The target is beta-mammal toxin Css2 from Centruroides suffusus: KEGYLVSKSTGCKYECLKLGDNDYCLRECKQQYGKSSGGYCYAFACWCTHLYEQAVVWPLPNKTCN

The starting antibody Fv, with VH and VL each numbered sequentially, is: VH: QVQLQESGPGLVKPSQTLSLTCSFSGFSSSSIKFGIGWIRQPSGKGLEWLAHIAADDDKKYNPSLKSRLTISKDTSKNQVSLKITSVTAADTAVYFCAHMDQIRGYFDYWGQGTLVTVSS VL: DIQMTQSTSSLSASVGDRVTITCRASQSISNILNWYQQKPGKAVKLLIYYASNLYSGVPSRFSGSGSGTDYTLTISSLQQEDFATYFCQQSYSLPLTFGQGTKLEIK

All structures and binding effects described here are computed estimates that would need confirming by experiment.

Should the VH Gln102 to Val variant be considered a predicted downgrade from the starting design, our initial template?

Result: Yes, a large downgrade. In the template, this CDR-H3 glutamine rests against target Tyr42 and Ala43, and its backbone hydrogen-bonds to that of Ala43. The variant cannot be placed reliably on the toxin. Valine branches right beside the backbone, which may disturb that close approach.

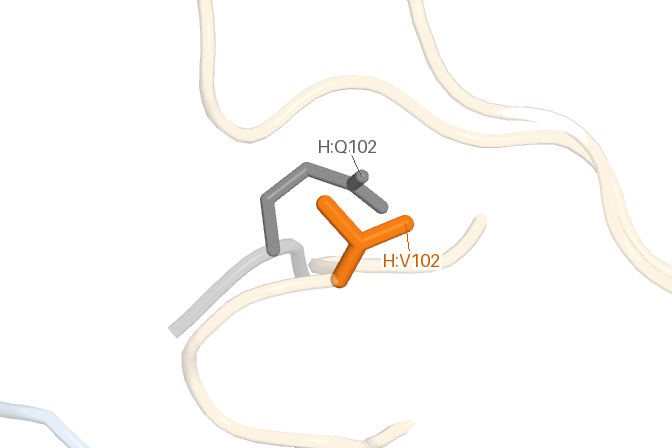
VH Gln102 to Val is shown with the template overlaid on the new pose, the old side chain gray and the new orange; target residues, otherwise blue, are too distant to appear. These views use one predicted model apiece and draw its polar contacts as dashes; the text follows the consensus of the predictions, so the two can differ.

Briefly, what do VH Ile32 to Trp, His52 to Ile and Asp56 to Trp together do to predicted binding?

Result: They impair it. In the template, VH Ile32 makes a backbone hydrogen bond to target Tyr42, VH His52 lies against target Phe44, and VH Asp56 forms a salt bridge with target Lys13 while touching Trp58. The variant's contacts are uncertain. Lost charge pairing and added bulk are both plausible causes.

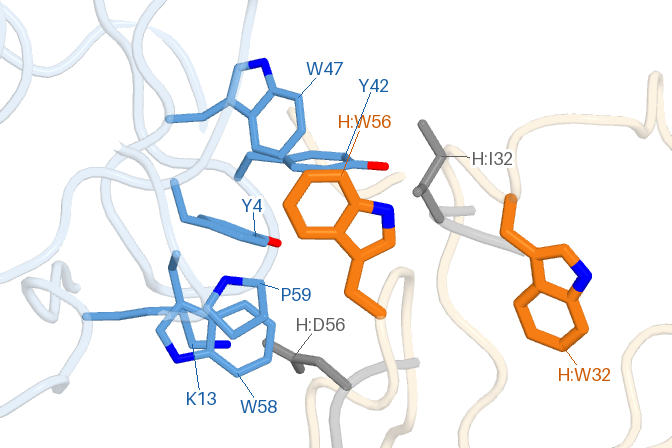
VH Asp56 to Trp and Ile32 to Trp are shown with target residues including Lys13, Tyr42, Trp47 and Trp58.

True or false: compared with the template, VH Met100 to Tyr plus Ile103 to Phe changes predicted binding very little?

Result: False; it deteriorates sharply. VH Met100 normally meets target Phe44, while VH Ile103 sits against target Tyr40 and Tyr42 and shares a backbone hydrogen bond with Gly20. Rigid rings may fit poorly here, but no dependable pose emerges, and this pair cannot show which substitution is responsible.

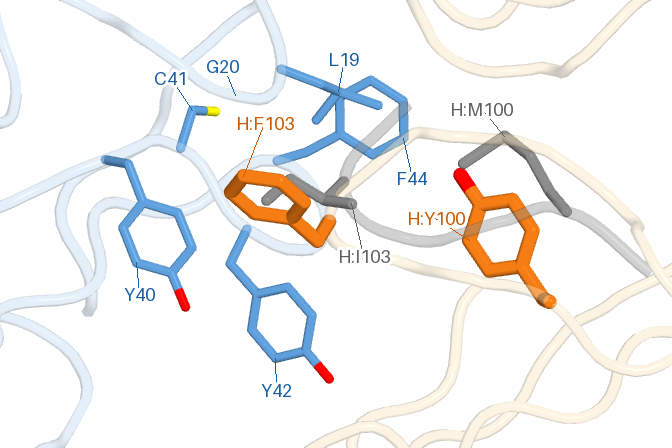
VH Met100 to Tyr and Ile103 to Phe appear with target residues including Gly20, Tyr40, Tyr42 and Phe44.

Rank VL Leu94 to Phe against the template: which is expected to bind more strongly?

Result: The template. Its CDR-L3 leucine makes hydrophobic contact with target Leu17 and Phe44. Phenylalanine preserves that chemistry but is larger and flatter, so shape may be the difficulty in this setting. Where the variant sits is uncertain.

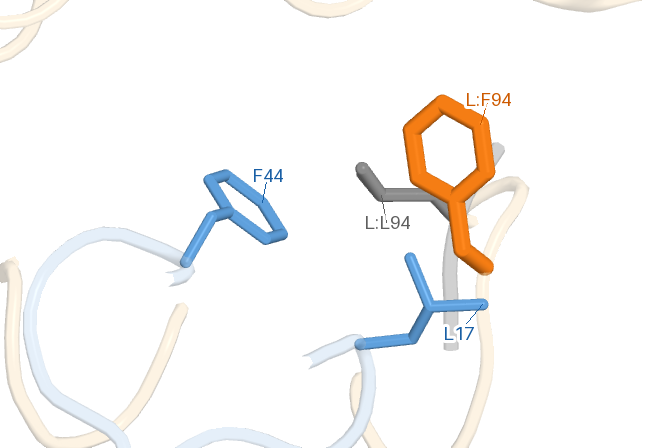
VL Leu94 to Phe is shown beside target Leu17 and Phe44.

Could you say whether VH Gln102 to Thr is a favourable change for predicted binding?

Result: No, it is highly unfavourable. The glutamine's contacts with target Tyr42 and Ala43 give way to an unreliable pose. Threonine is polar but branches like valine, suggesting that shape near the backbone matters more here than polarity alone.

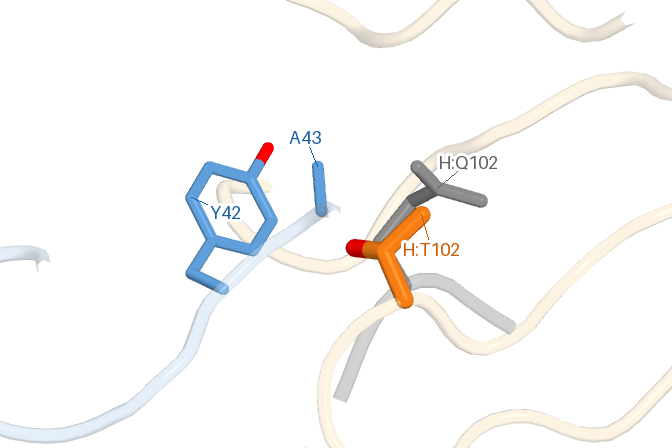
VH Gln102 to Thr is shown with target Tyr42 and Ala43.

What is the predicted binding consequence of VH Lys60 to Tyr with Gln102 to Tyr?

Result: Decline. VH Lys60, in CDR-H2, pairs with target Glu15 and leans on Phe44. Tyrosine cannot supply that positive charge, and the other substitution puts a bulky ring where glutamine meets target Tyr42 and Ala43. Either could contribute; the new contacts are unresolved.

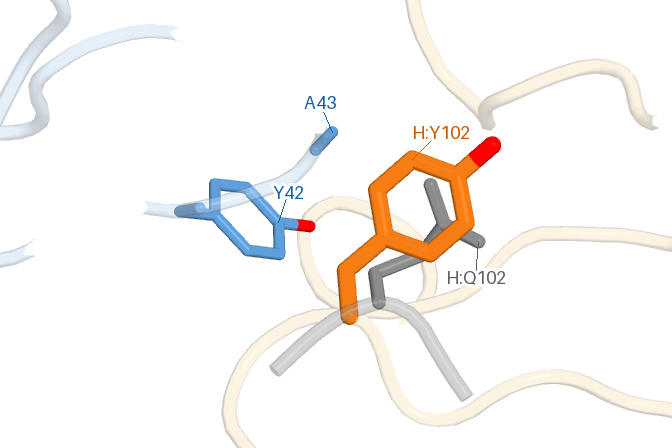
VH Gln102 to Tyr appears beside target Tyr42 and Ala43.

Is the variant combining VH Met100 to Phe and VL Leu94 to Phe a predicted downgrade from the template?

Result: Yes, a large one. Both original residues touch target Phe44, and the leucine also reaches Leu17. Adding rings from both chains may crowd this patch, although the model offers no trustworthy arrangement to confirm it.

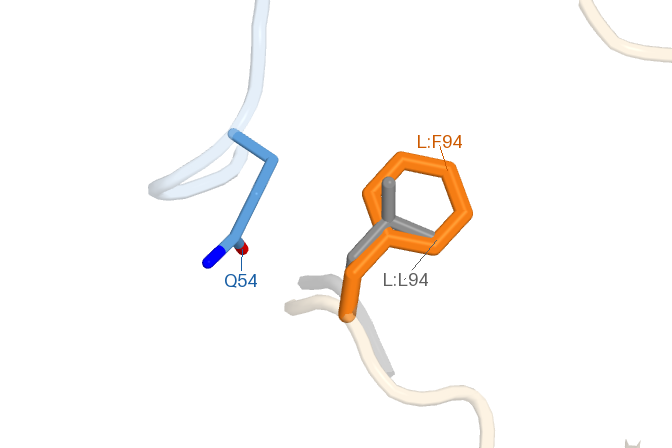
VL Leu94 to Phe is shown near target Gln54, with the template overlaid on the new pose.

Briefly, how does VH Met100 to Tyr alone affect predicted binding?

Result: It impairs it severely, leaving the pose uncertain. This substitution is therefore sufficient for a large loss without any change at VH Ile103. Flexible methionine probably adapts to target Phe44 in a way that tyrosine cannot.

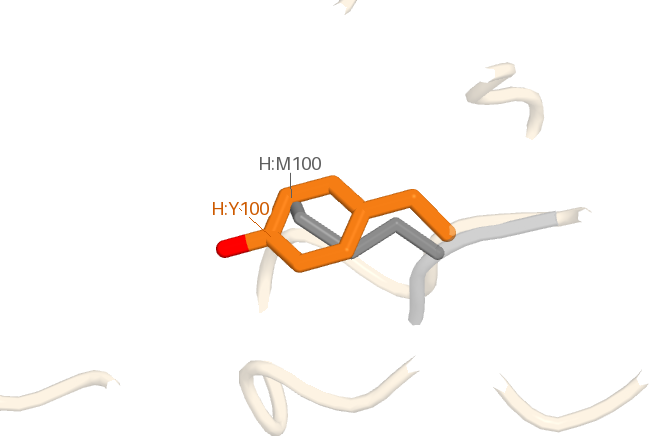
VH Met100 to Tyr is shown with the template overlaid on the new pose and no target residue near enough to draw.

True or false: combining VH Lys60 to Arg, VH Gln102 to Val and VL Ser93 to Val leaves predicted binding much the same?

Result: False; it deteriorates greatly. Arginine keeps the charge that pairs with target Glu15, and VL Ser93 only grazes target Leu17 to begin with. VH Val102, already damaging alone, could account for the loss, but the variant has no dependable pose to inspect.

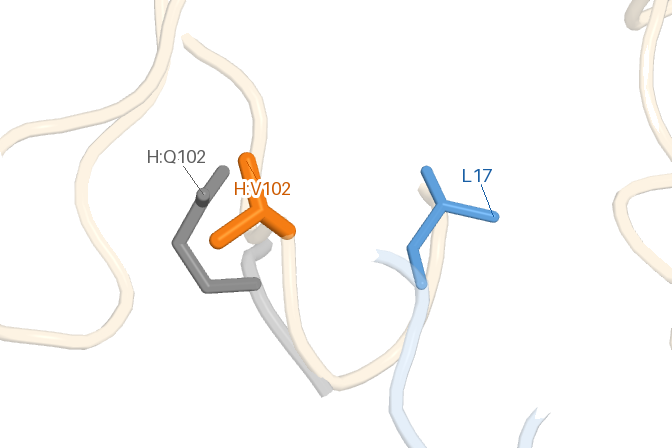
VH Gln102 to Val appears near target Leu17, with the template superimposed on the new pose.

Which is expected to bind more strongly, the template or the variant with VH Met100 to Val and VL Ser93 to His?

Result: The template, by far. Valine may be too short to reproduce methionine's contact with target Phe44, while histidine adds bulk near target Leu17. The effects cannot be separated, and the variant's placement is doubtful.

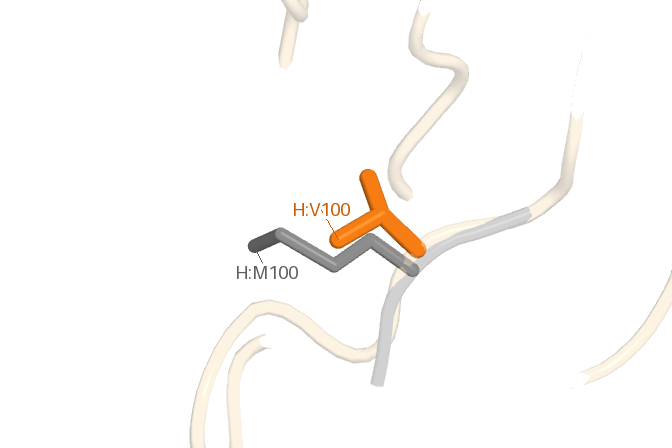
VH Met100 to Val is shown with the template superimposed on the new pose and no target residue within drawing range.

Could you say whether VH Lys33 to Tyr with Lys60 to Arg favours predicted binding?

Result: No, it is strongly unfavourable. VH Lys33, in CDR-H1, only brushes target Tyr42, whereas VH Lys60 engages target Glu15 and Phe44. Arginine's broader tip may fit poorly despite its conserved charge, or the tyrosine may interfere. Without a reliable pose, the cause stays open.

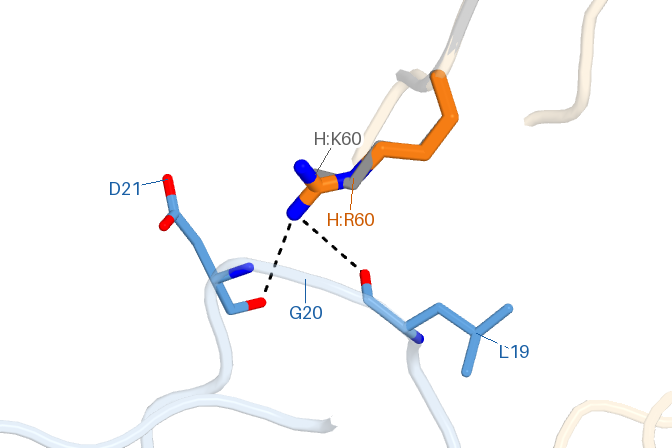
VH Lys60 to Arg appears near target Leu19, Gly20 and Asp21, with the template overlaid on the new pose.

What verdict describes the predicted binding consequence of VH Asp58 to Leu?

Result: Improvement. The gain is large. The CDR-H2 aspartate scarcely reaches target Lys13 and Ala43, whereas leucine settles against target Glu15 and Phe44. It probably helps by extending the hydrophobic surface around Phe44 and by removing a negative charge near Glu15. This variant becomes the template.

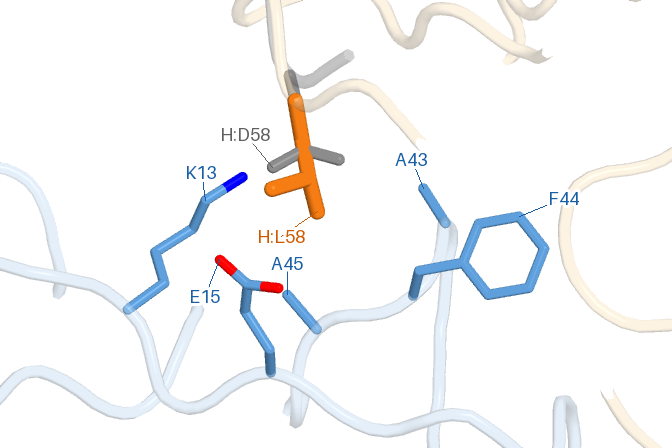
VH Asp58 to Leu is shown among target Lys13, Glu15, Ala43, Phe44 and Ala45.

Should VH Ile32 to Ala with Gly105 to Trp be considered a predicted downgrade from this template?

Result: Yes, a large downgrade. VH Ile32 rests on target Tyr42 as well as making a backbone hydrogen bond to it, and VH Gly105 lightly touches target Leu19. Alanine offers less contact surface, while tryptophan may crowd or reshape CDR-H3. The variant's pose is too uncertain to tell.

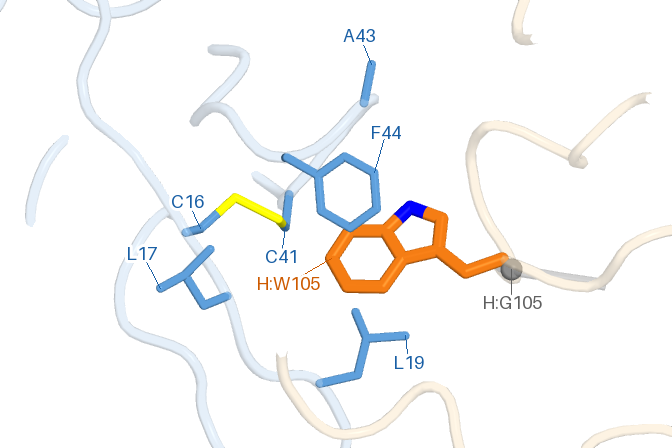
VH Gly105 to Trp appears with target residues including Leu17, Leu19, Ala43 and Phe44.

Briefly, what does VH Asp56 to Glu do to predicted binding?

Result: It impairs it greatly. The aspartate forms a salt bridge with target Lys13 and lies against Trp58. Glutamate has the same charge and just one more methylene group, yet no convincing pose results. This suggests that the site is sensitive to side-chain length.

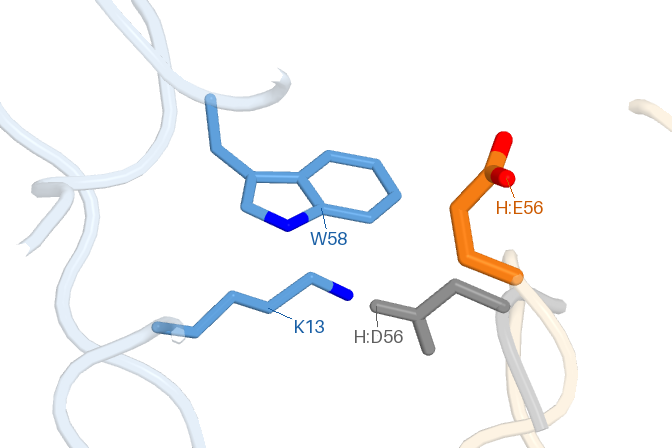
VH Asp56 to Glu is shown with target Lys13 and Trp58.

True or false: VH Ala54 to Ser, Gln102 to Asp and Ile103 to Tyr together change predicted binding very little?

Result: False; it improves. VH Ser54, like alanine, only skims target Ala43. VH Asp102 preserves the contacts with target Tyr42 and Ala43, including the backbone hydrogen bond, perhaps because it lacks the beta branch of valine and threonine. VH Tyr103 keeps the backbone bond to target Gly20 and the contacts with Tyr40 and Tyr42, while adding packing against Gly20 and a hydrogen bond to Asp21. No substitution is isolated, so the credit belongs to the set, and all three enter the template.

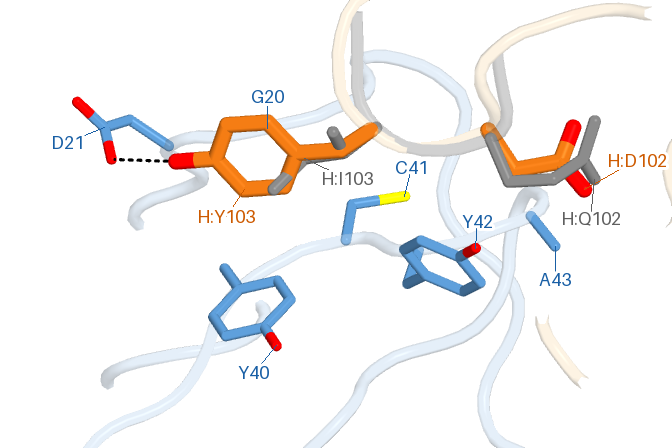
VH Ile103 to Tyr and Gln102 to Asp appear with target Gly20, Asp21 and Tyr40 through Ala43.

Rank VH Tyr103 to Phe against the template: which has stronger predicted binding?

Result: Neither; they look equivalent. Removing the hydroxyl loses the hydrogen bond to target Asp21, but the Gly20 backbone bond and the packing against Gly20, Tyr40 and Tyr42 persist. Elsewhere, VH Ile32 gains contact with target Trp47, and VL Leu94 loses contact with target Leu17. The hydroxyl seems to contribute little. The template keeps tyrosine.

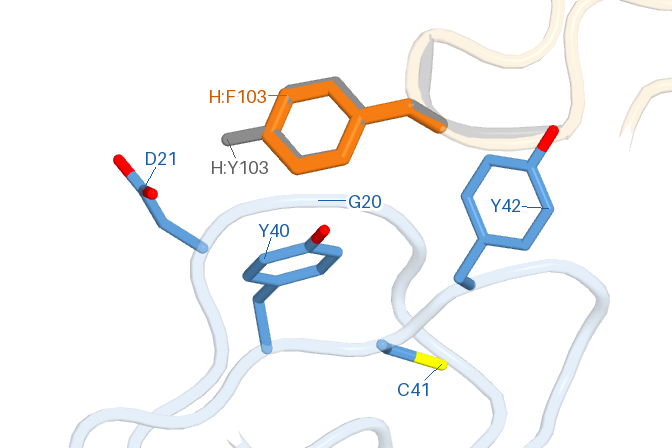
VH Tyr103 to Phe is shown with target Gly20, Asp21, Tyr40, Cys41 and Tyr42.

Could you say whether VH Lys33 to Glu with VL Leu94 to Phe is favourable for predicted binding?

Result: Yes, favourable, and both are carried forward. VH Glu33 stays at the fringe of target Tyr42, and VL Phe94 meets target Leu17 and Phe44 as leucine does. The additions lie elsewhere: VH Lys60 now touches target Leu17, and VL Tyr92 hydrogen-bonds to target Lys18. Because VL Phe94 alone worsens the starting design, its success here may depend on VH Glu33 or on the substitutions adopted in between. The contacts do not reveal what the charge reversal contributes.

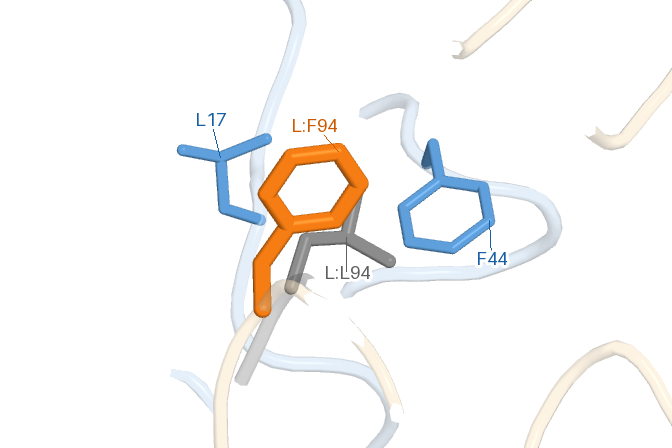
VL Leu94 to Phe appears with target Leu17 and Phe44.

The best design, predicted to bind far better than the start, carries VH Lys33 to Glu, Ala54 to Ser, Asp58 to Leu, Gln102 to Asp and Ile103 to Tyr, together with VL Leu94 to Phe. Its interface is modelled with confidence, and its sequence is: VH: QVQLQESGPGLVKPSQTLSLTCSFSGFSSSSIEFGIGWIRQPSGKGLEWLAHISADDLKKYNPSLKSRLTISKDTSKNQVSLKITSVTAADTAVYFCAHMDDYRGYFDYWGQGTLVTVSS VL: DIQMTQSTSSLSASVGDRVTITCRASQSISNILNWYQQKPGKAVKLLIYYASNLYSGVPSRFSGSGSGTDYTLTISSLQQEDFATYFCQQSYSFPLTFGQGTKLEIK

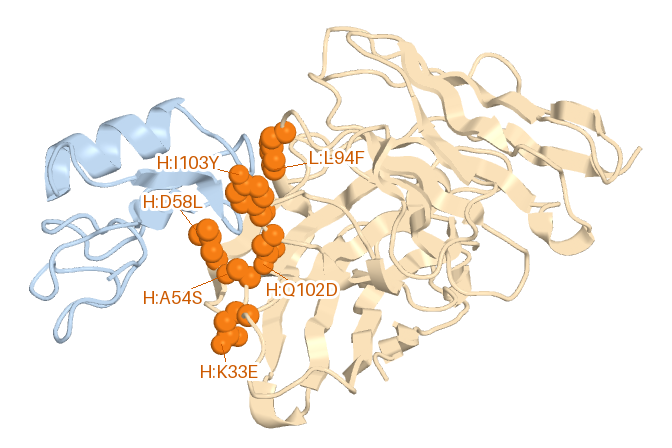
The whole final complex is shown with the target pale blue, the binder pale orange and the side chains that differ from the start as orange spheres.

Against this toxin, the predictions favour a closely fitted, largely hydrophobic surround for target Phe44, built from VH His52, Leu58, Lys60 and Met100 and VL Phe94. Leucine in place of aspartate at VH 58 is the clearest individual gain. VH 100 does best with flexible methionine, and phenylalanine at VL 94 succeeds only in some combinations. Beside this patch, the favoured charge pairs are VH Asp56 with target Lys13 and VH Lys60 with target Glu15, while VL Tyr92 engages target Lys18.

In CDR-H3, the predictions favour keeping the backbone hydrogen bonds from VH 102 to target Ala43 and from VH 103 to target Gly20. Aspartate or glutamine suits VH 102, and in the improved loop either tyrosine or phenylalanine at VH 103 covers target Tyr40 and Tyr42. They argue against beta-branched residues at VH 102, tyrosine at VH 100 and a longer acid at VH 56. Other replacements of VH Met100, and those of VH Ile32, His52, Lys60 and Gly105, also call for caution, although that evidence comes only from combined substitutions.